The starting design was a nanobody modelled against a bacterial HigA family addiction module antidote protein, where it lay across a mostly helical surface.

Target sequence: MDDPITPGEVLLEEYLKPMGVSQNAMARAIGVAPGVINEIVCDRRSITLVLSIRFGAFFGQSDDFWHGLQVECDFRKLAREKKRLTDSIRPASTLGRIKDTS

Starting nanobody: EVQLVESGGGLVQAGGSLRLSCVASGIEKLKGALAWYRQPPGNERDWVATIVRDFTSYADSVKGRFTVSRDNAKNTLYLQMNSLEPEDTATYYCWDNGRRIWGQGTLVTVSS

Predicted structure:
Amino acid sequence: MDDPITPGEVLLEEYLKPMGVSQNAMARAIGVAPGVINEIVCDRRSITLVLSIRFGAFFGQSDDFWHGLQVECDFRKLAREKKRLTDSIRPASTLGRIKDTS
Amino acid sequence: EVQLVESGGGLVQAGGSLRLSCVASGIEKLKGALAWYRQPPGNERDWVATIVRDFTSYADSVKGRFTVSRDNAKNTLYLQMNSLEPEDTATYYCWDNGRRIWGQGTLVTVSS
């Protein structure tokens, strides 16, 4: 509900619906199993590099367009957790100190 | 009927900059996936850049030099072209993916 935009939302709402292309028609056109497009639309499957290449050929875009979108969306989802993920991680530049006086 | 109109093309020397604009006619809004393509003389139309929502992507040949953007208030799609090279000479087209319509094109000529 308050989640960031997903690649599946972009695929469905900004590409398939305006183009009048069904999810099944896309799956057949790019040679993937039935349901793969639906899983992406429902945010249950990530767009891999292989899928990104197939999507790029289908939409007339670069091979990495959709994978790039997936990565950006993943970063946006993790932005809320970034502090928790990194609080205890020191930059490598700080690892050269020797703790012989603790 | 929605029509797309490009402007901003012209003659520019290598290293120069141009800003292309694309507007939709009437009360229709530009929405969905929008793109720029270009057709060099004697060649096929090549993808240049896409903007969808706030995500942008670029062909390798223009990365770092071109920036696609949109201004929803002005209902306008832009392409800022910097560090232009003679190889960028082409007719540039605006593309509305959902409506599957092209603009008329605007010629960009980059002289050495």

With residues numbered sequentially along each chain, not by an antibody scheme, the nanobody's CDR2 supplied much of the contact. Its R53 formed salt bridges with target E9 and E14, and D54 formed one with target R76. Binder W47, T50 and S57 gathered around target F65, while CDR1 and CDR3 met the patch around target Y15 and M19. All structures and binding effects here were computed, not measured, with each verdict reflecting how a structure predictor rated the interface.

## Design 1: G32→H, F55→I and G98→Y

The first design changed all three CDRs. F55 had rested on target L69 and E72, while G32 had grazed target E14, and G98 target P18 and M19. The modelled interface deteriorated sharply, and the nanobody could not be placed reliably. Replacing flexible glycines or removing the aromatic ring might have been responsible, but the edits could not be separated.

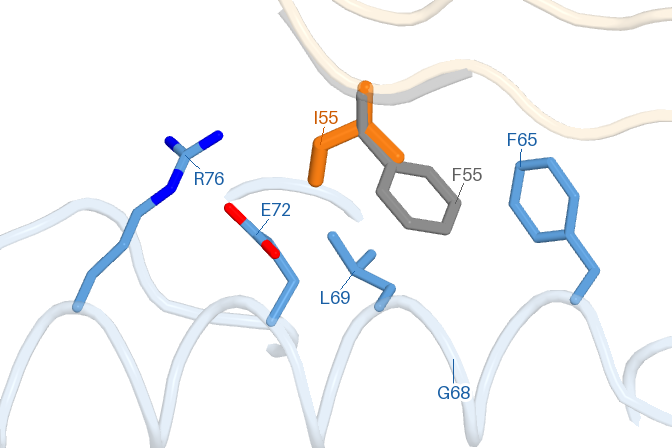
F55→I overlaid on the earlier pose, with the old side chain gray, the new one orange and target residues, including L69 and E72, blue. Dashes in these pictures mark polar contacts in a single prediction; the text goes by what most predictions agree on, which may be fewer bonds.

## Design 2: A33→F

In CDR1, the methyl group of A33 lay against target Y15. Phenylalanine here made a far poorer predicted binder. No dependable pose emerged, possibly because the ring needed more room than the site offered.

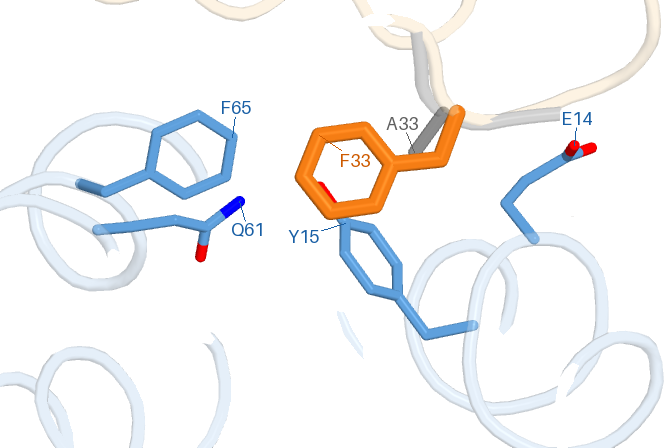
A33→F overlaid on the earlier pose, near target E14, Y15, Q61 and F65.

## Design 3: A33→I

The same alanine beside target Y15 became isoleucine, a branched hydrophobic residue. Predicted affinity fell steeply, and the binding position was uncertain. Even a side chain smaller than phenylalanine seemed too bulky.

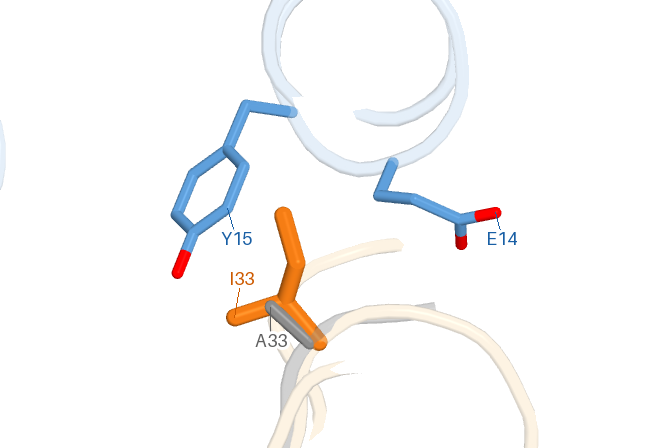
A33→I on the earlier pose, beside target E14 and Y15.

## Design 4: R53→G

This CDR2 edit removed an arginine that touched target I5 and paired with target E9 and E14. It was predicted to destabilize the complex severely, leaving no trustworthy pose. The likely cost was the loss of a long, positively charged side chain that reached both glutamates.

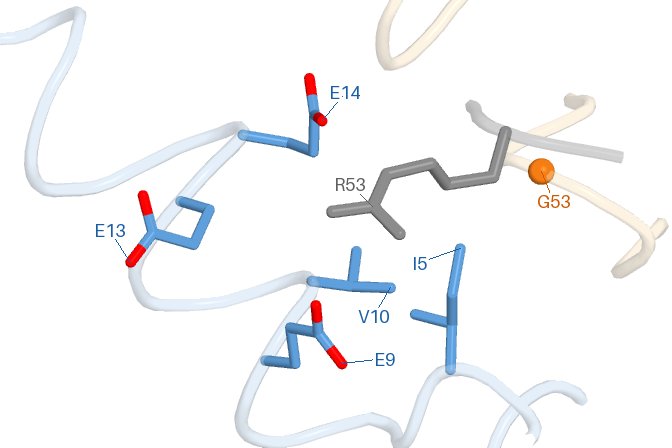
R53→G with target I5, E9, V10, E13 and E14.

## Design 5: A33→G, D54→G and R100→F

A33 had touched target Y15, D54 had paired with target R76, and R100 in CDR3 had leaned on target M19 while hydrogen bonding to its backbone. The combination was a poorer predicted binder.

G33 made a backbone hydrogen bond to target E14, and binder N97 gained one to that glutamate's backbone. However, G54 had no stable contact, and F100 stayed against M19 without the hydrogen bond. The losses apparently outweighed the gains, though no single edit could be blamed.

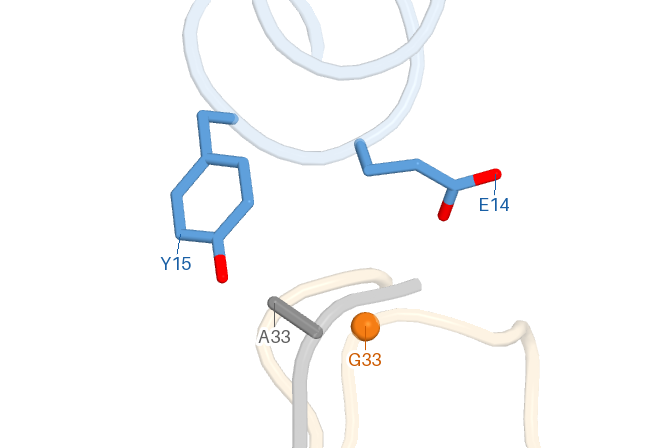
A33→G beside target E14 and Y15.

## Design 6: A33→Y

Tyrosine brought a ring and a hydroxyl to the alanine site facing target Y15. The edit was expected to reduce affinity greatly, and the complex had no reliable arrangement. As with phenylalanine and isoleucine, crowding was a plausible cause.

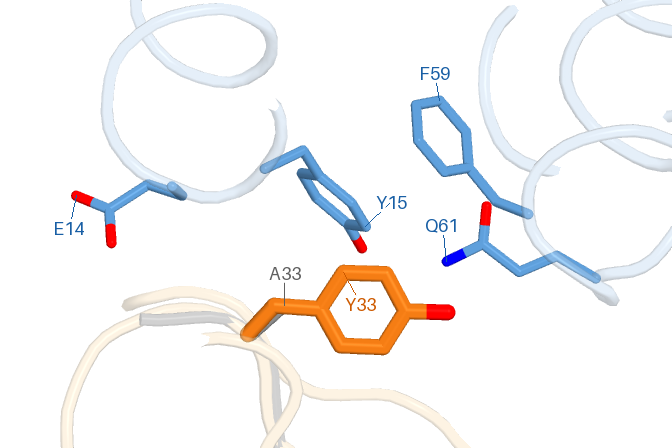
A33→Y overlaid on the earlier pose, among target E14, Y15, F59 and Q61.

## Design 7: G98→D

G98 in CDR3, which only brushed target P18 and M19, became aspartate. The modelled interface deteriorated badly, with no clear placement for the nanobody. A charge may have been unwelcome beside those nonpolar residues, or the loop may have needed glycine's backbone freedom.

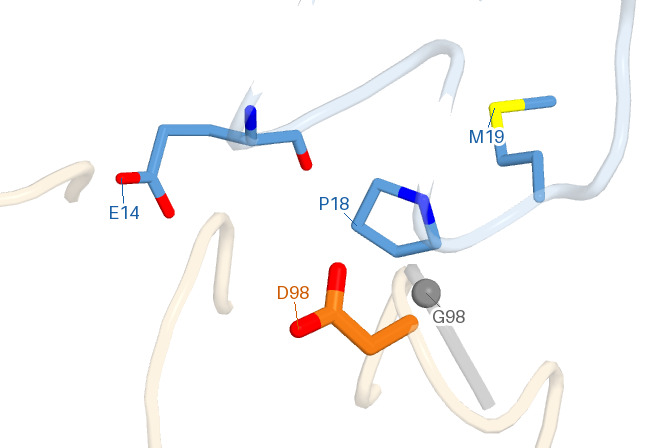
G98→D on the earlier pose, near target E14, P18 and M19.

## Design 8: N97→F

N97 in CDR3 lay against target Y15 and M19. With phenylalanine there, predicted affinity rose, and this replaced the starting nanobody as the best design so far.

F97 kept the contact with Y15 and traded M19 for target F59 and Q61. Binder T50 also gained a hydrogen bond to Q61. The ring probably suited this partly aromatic patch better than a small polar amide did, and the edit was carried forward.

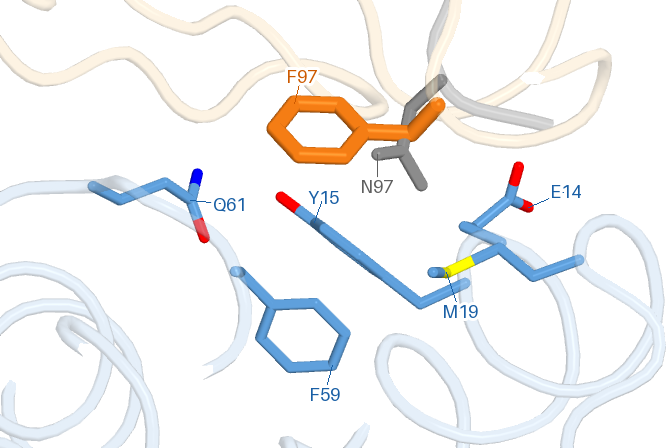
N97→F among target Y15, M19, F59 and Q61.

## Design 9: F55→Y, S57→K and R100→Q

With F97 in place, binder F55 touched target I5, L69, E72, C73 and R76. S57 met target F65, and R100 held target M19. Editing all three produced a much poorer predicted binder than design 8. Without a credible pose, there were no contacts to show which edit mattered.

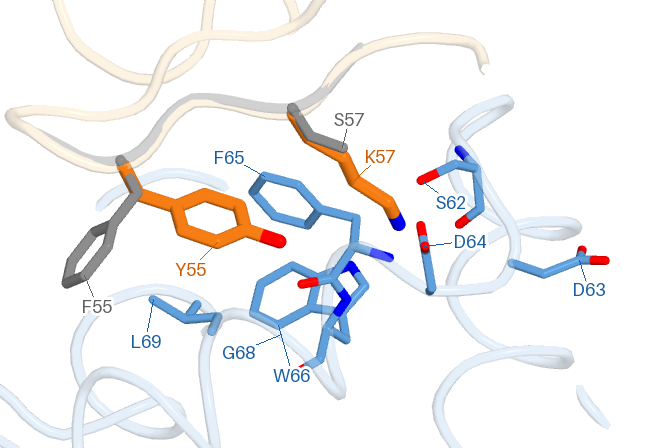
F55→Y and S57→K overlaid on the earlier pose, near target D64, F65, G68 and L69.

## Design 10: S57→K

Here the serine against target F65 became lysine with no accompanying edit. Predicted affinity again fell sharply, and the pose was unresolved. A long, charged side chain probably fitted poorly against the ring, which could have been enough to explain design 9.

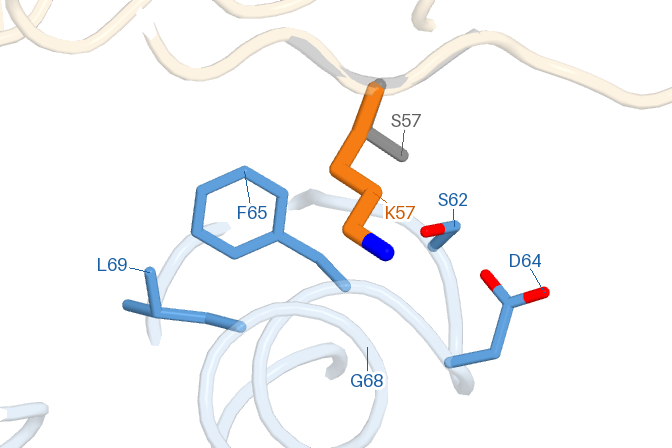
S57→K on the earlier pose, near target S62, D64 and F65.

## Design 11: F97→W

The binder ring contacting target Y15, F59 and Q61 was enlarged to tryptophan. This was predicted to destabilize the complex greatly, and no convincing placement remained. The site seemed to accommodate phenylalanine but not the broader indole.

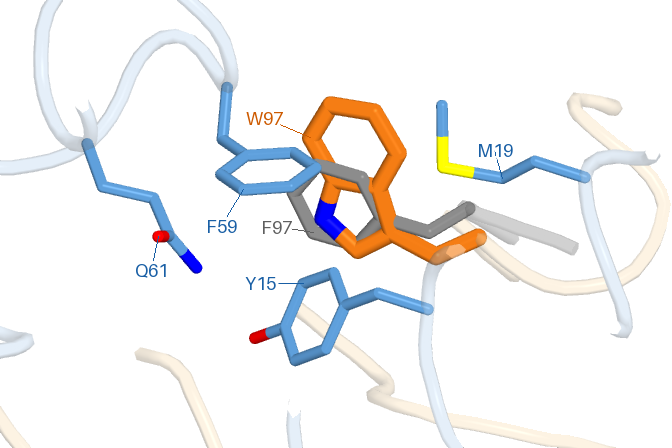
F97→W with target Y15, M19, F59 and Q61.

## Design 12: V52→T, F55→Y and S57→N

All three edits fell in CDR2. V52 had touched target V10, E14, Y15 and F65, F55 the patch around target L69, and S57 target F65. The modelled interface deteriorated heavily and gave no dependable contacts. Added polarity at 52 or bulk at 57 might have contributed, but neither was tested alone here.

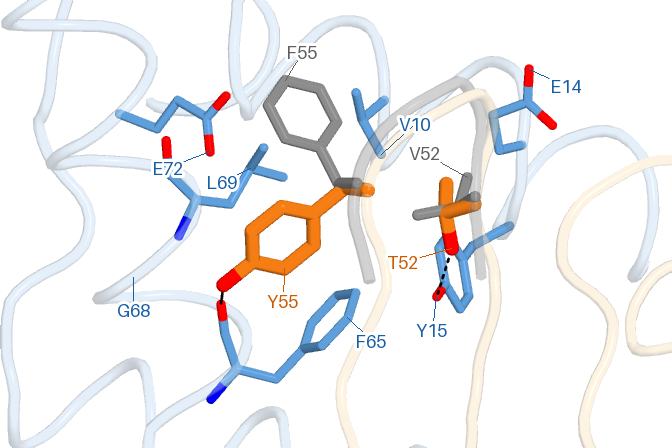
F55→Y and V52→T with target V10, E14, F65, L69 and E72.

## Design 13: D54→W, F55→Y and R100→Q

D54 had formed the salt bridge to target R76, F55 had covered the patch around target L69 and E72, and R100 had bonded to the backbone of target M19. The new design was a far better predicted binder and became the best design so far, carrying all three edits forward with F97.

W54 spread over target L69, E72, C73 and R76, much of the surface F55 had occupied. Y55 lay against target F65, G68 and L69 and hydrogen bonded to the backbones of F65 and L69. Q100 only skimmed M19. Elsewhere, binder W47 gained contact with target F65, while V52 lost target Y15. The neighbouring rings plausibly covered the helix more fully, although this design alone could not divide the credit.

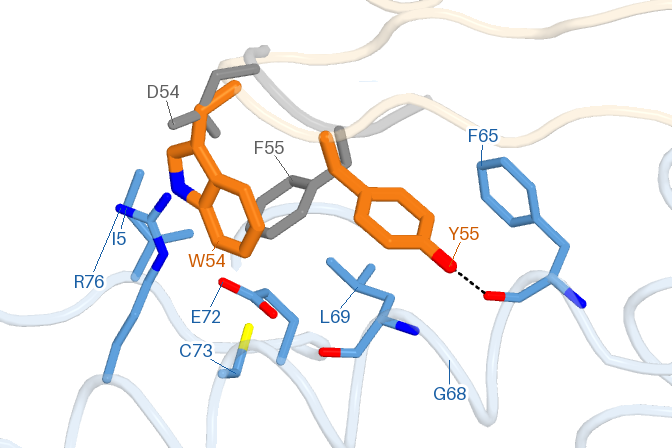
F55→Y and D54→W with target F65, G68, L69, E72, C73 and R76.

## Design 14: A33→L, T50→S and R53→K

A33 had met target Y15, T50 had touched target F65 and bonded to Q61, and R53 had bridged target E9 and E14. Predicted affinity fell far below that of design 13, with no reliable pose. Leucine fitted the pattern of crowding at 33, though the two conservative edits could also have cost contacts.

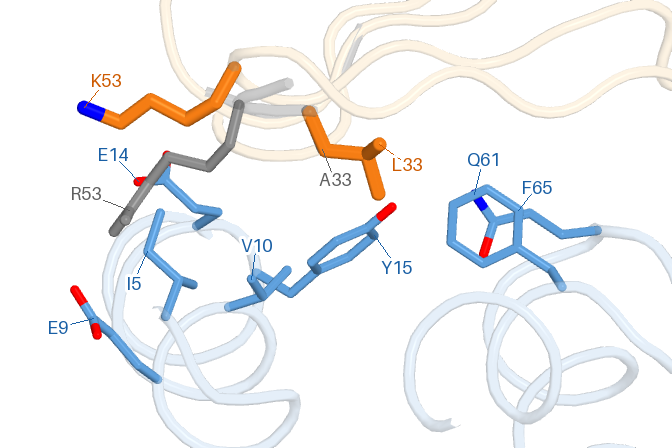
R53→K and A33→L overlaid on the earlier pose, near target E9, E14 and Y15.

## Design 15: V52→L

V52, nestled against target V10 and E14, became the slightly larger leucine. That small edit was expected to reduce affinity substantially, and the nanobody's position became uncertain. Since both residues are hydrophobic, size or branching was the likelier issue.

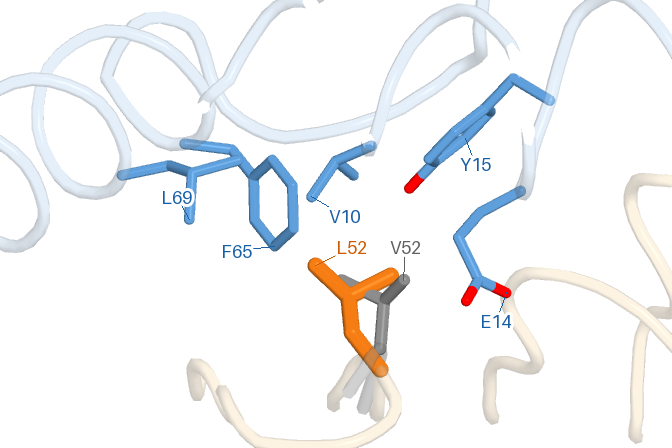
V52→L with target V10, E14, Y15, F65 and L69.

## Design 16: W54→D, Y55→F and F97→N

These edits restored three starting residues while keeping Q100. W54 and Y55 had covered the target helix from F65 to R76, and F97 had touched target Y15, F59 and Q61. The modelled interface deteriorated markedly.

D54 regained its salt bridge to R76, but F55 touched target L69 and E72 without hydrogen bonds. N97 kept only Y15, and binder T50 lost its bond to Q61. This suggested that the aromatic edits as a group, rather than Q100 alone, underlay the predicted gains.

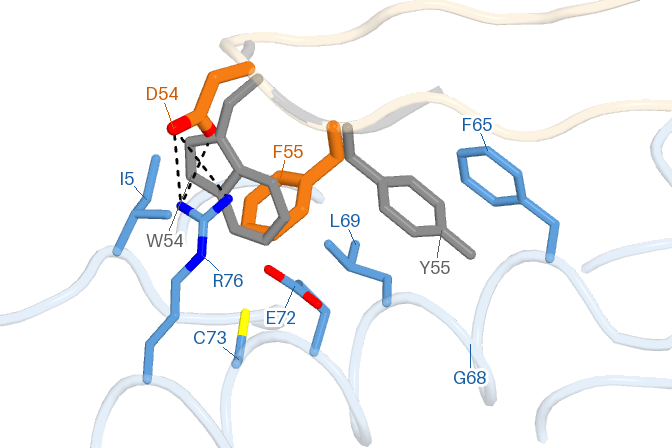
Y55→F and W54→D with target F65, L69, E72 and R76.

## Design 17: A33→D, Y55→F and S57→Y

A33 had contacted target Y15, Y55 had bonded to the target backbone at F65 and L69, and S57 had rested on F65. Together the edits were predicted to destabilize the complex strongly, and no clear pose resulted. Enlarging two small residues and removing the hydroxyl at 55 were all possible causes.

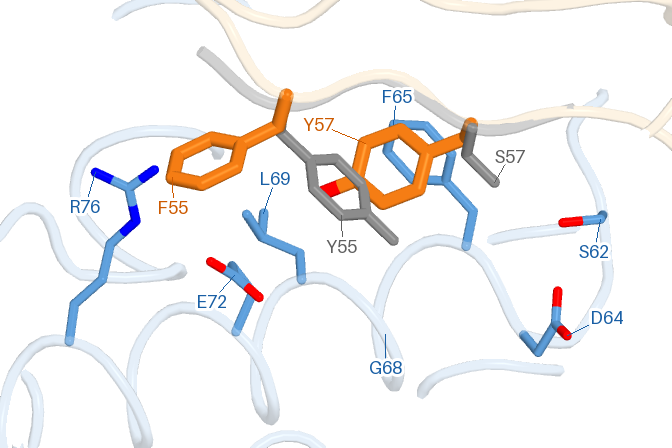
Y55→F and S57→Y on the earlier pose, near target S62, F65, G68 and L69.

## Design 18: W54→S

Serine replaced the tryptophan spanning target L69, E72, C73 and R76. The result was a much poorer predicted binder. S54 scarcely reached R76, and binder W47 lost contact with target F65 as V52 gained it. As a single edit, this supported a major role for tryptophan's broad surface.

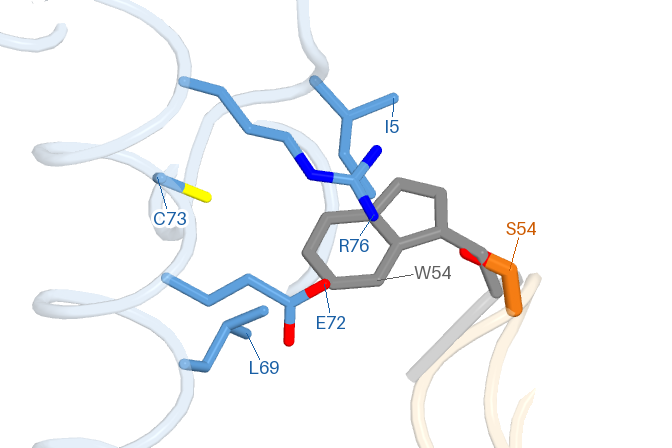
W54→S with target I5, L69, E72, C73 and R76.

## What the predictions favored

Design 13 was the best overall and a far better predicted binder than the start, combining D54→W, F55→Y, N97→F and R100→Q in a confidently modelled interface.

Final nanobody: EVQLVESGGGLVQAGGSLRLSCVASGIEKLKGALAWYRQPPGNERDWVATIVRWYTSYADSVKGRFTVSRDNAKNTLYLQMNSLEPEDTATYYCWDFGRQIWGQGTLVTVSS

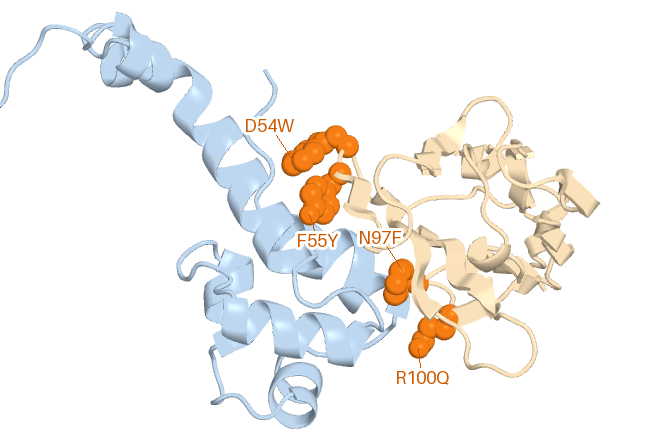
The whole final complex, with the target pale blue, the binder pale orange and side chains that differ from the start as orange spheres.

The predictions favored aromatic side chains at particular binder positions: tryptophan at 54 across target L69 to R76, tyrosine at 55 within hydrogen bonding reach of the helix backbone, and phenylalanine, but not tryptophan, at 97 beside target Y15 and F59. Single edits supported W54 and F97, whereas Y55 and Q100 were never tested alone.

Around those rings, the favored binder kept arginine at 53 for target E9 and E14, compact valine at 52, W47 and T50 against target Q61 and F65, and framework Y37 bonded to the backbone of target G60. The predictions argued against removing the charged side chain at 53, lengthening 52 or replacing glycine at 98. They also favored staying small where the binder met the target's own rings: alanine at 33 against Y15, and serine at 57 against F65.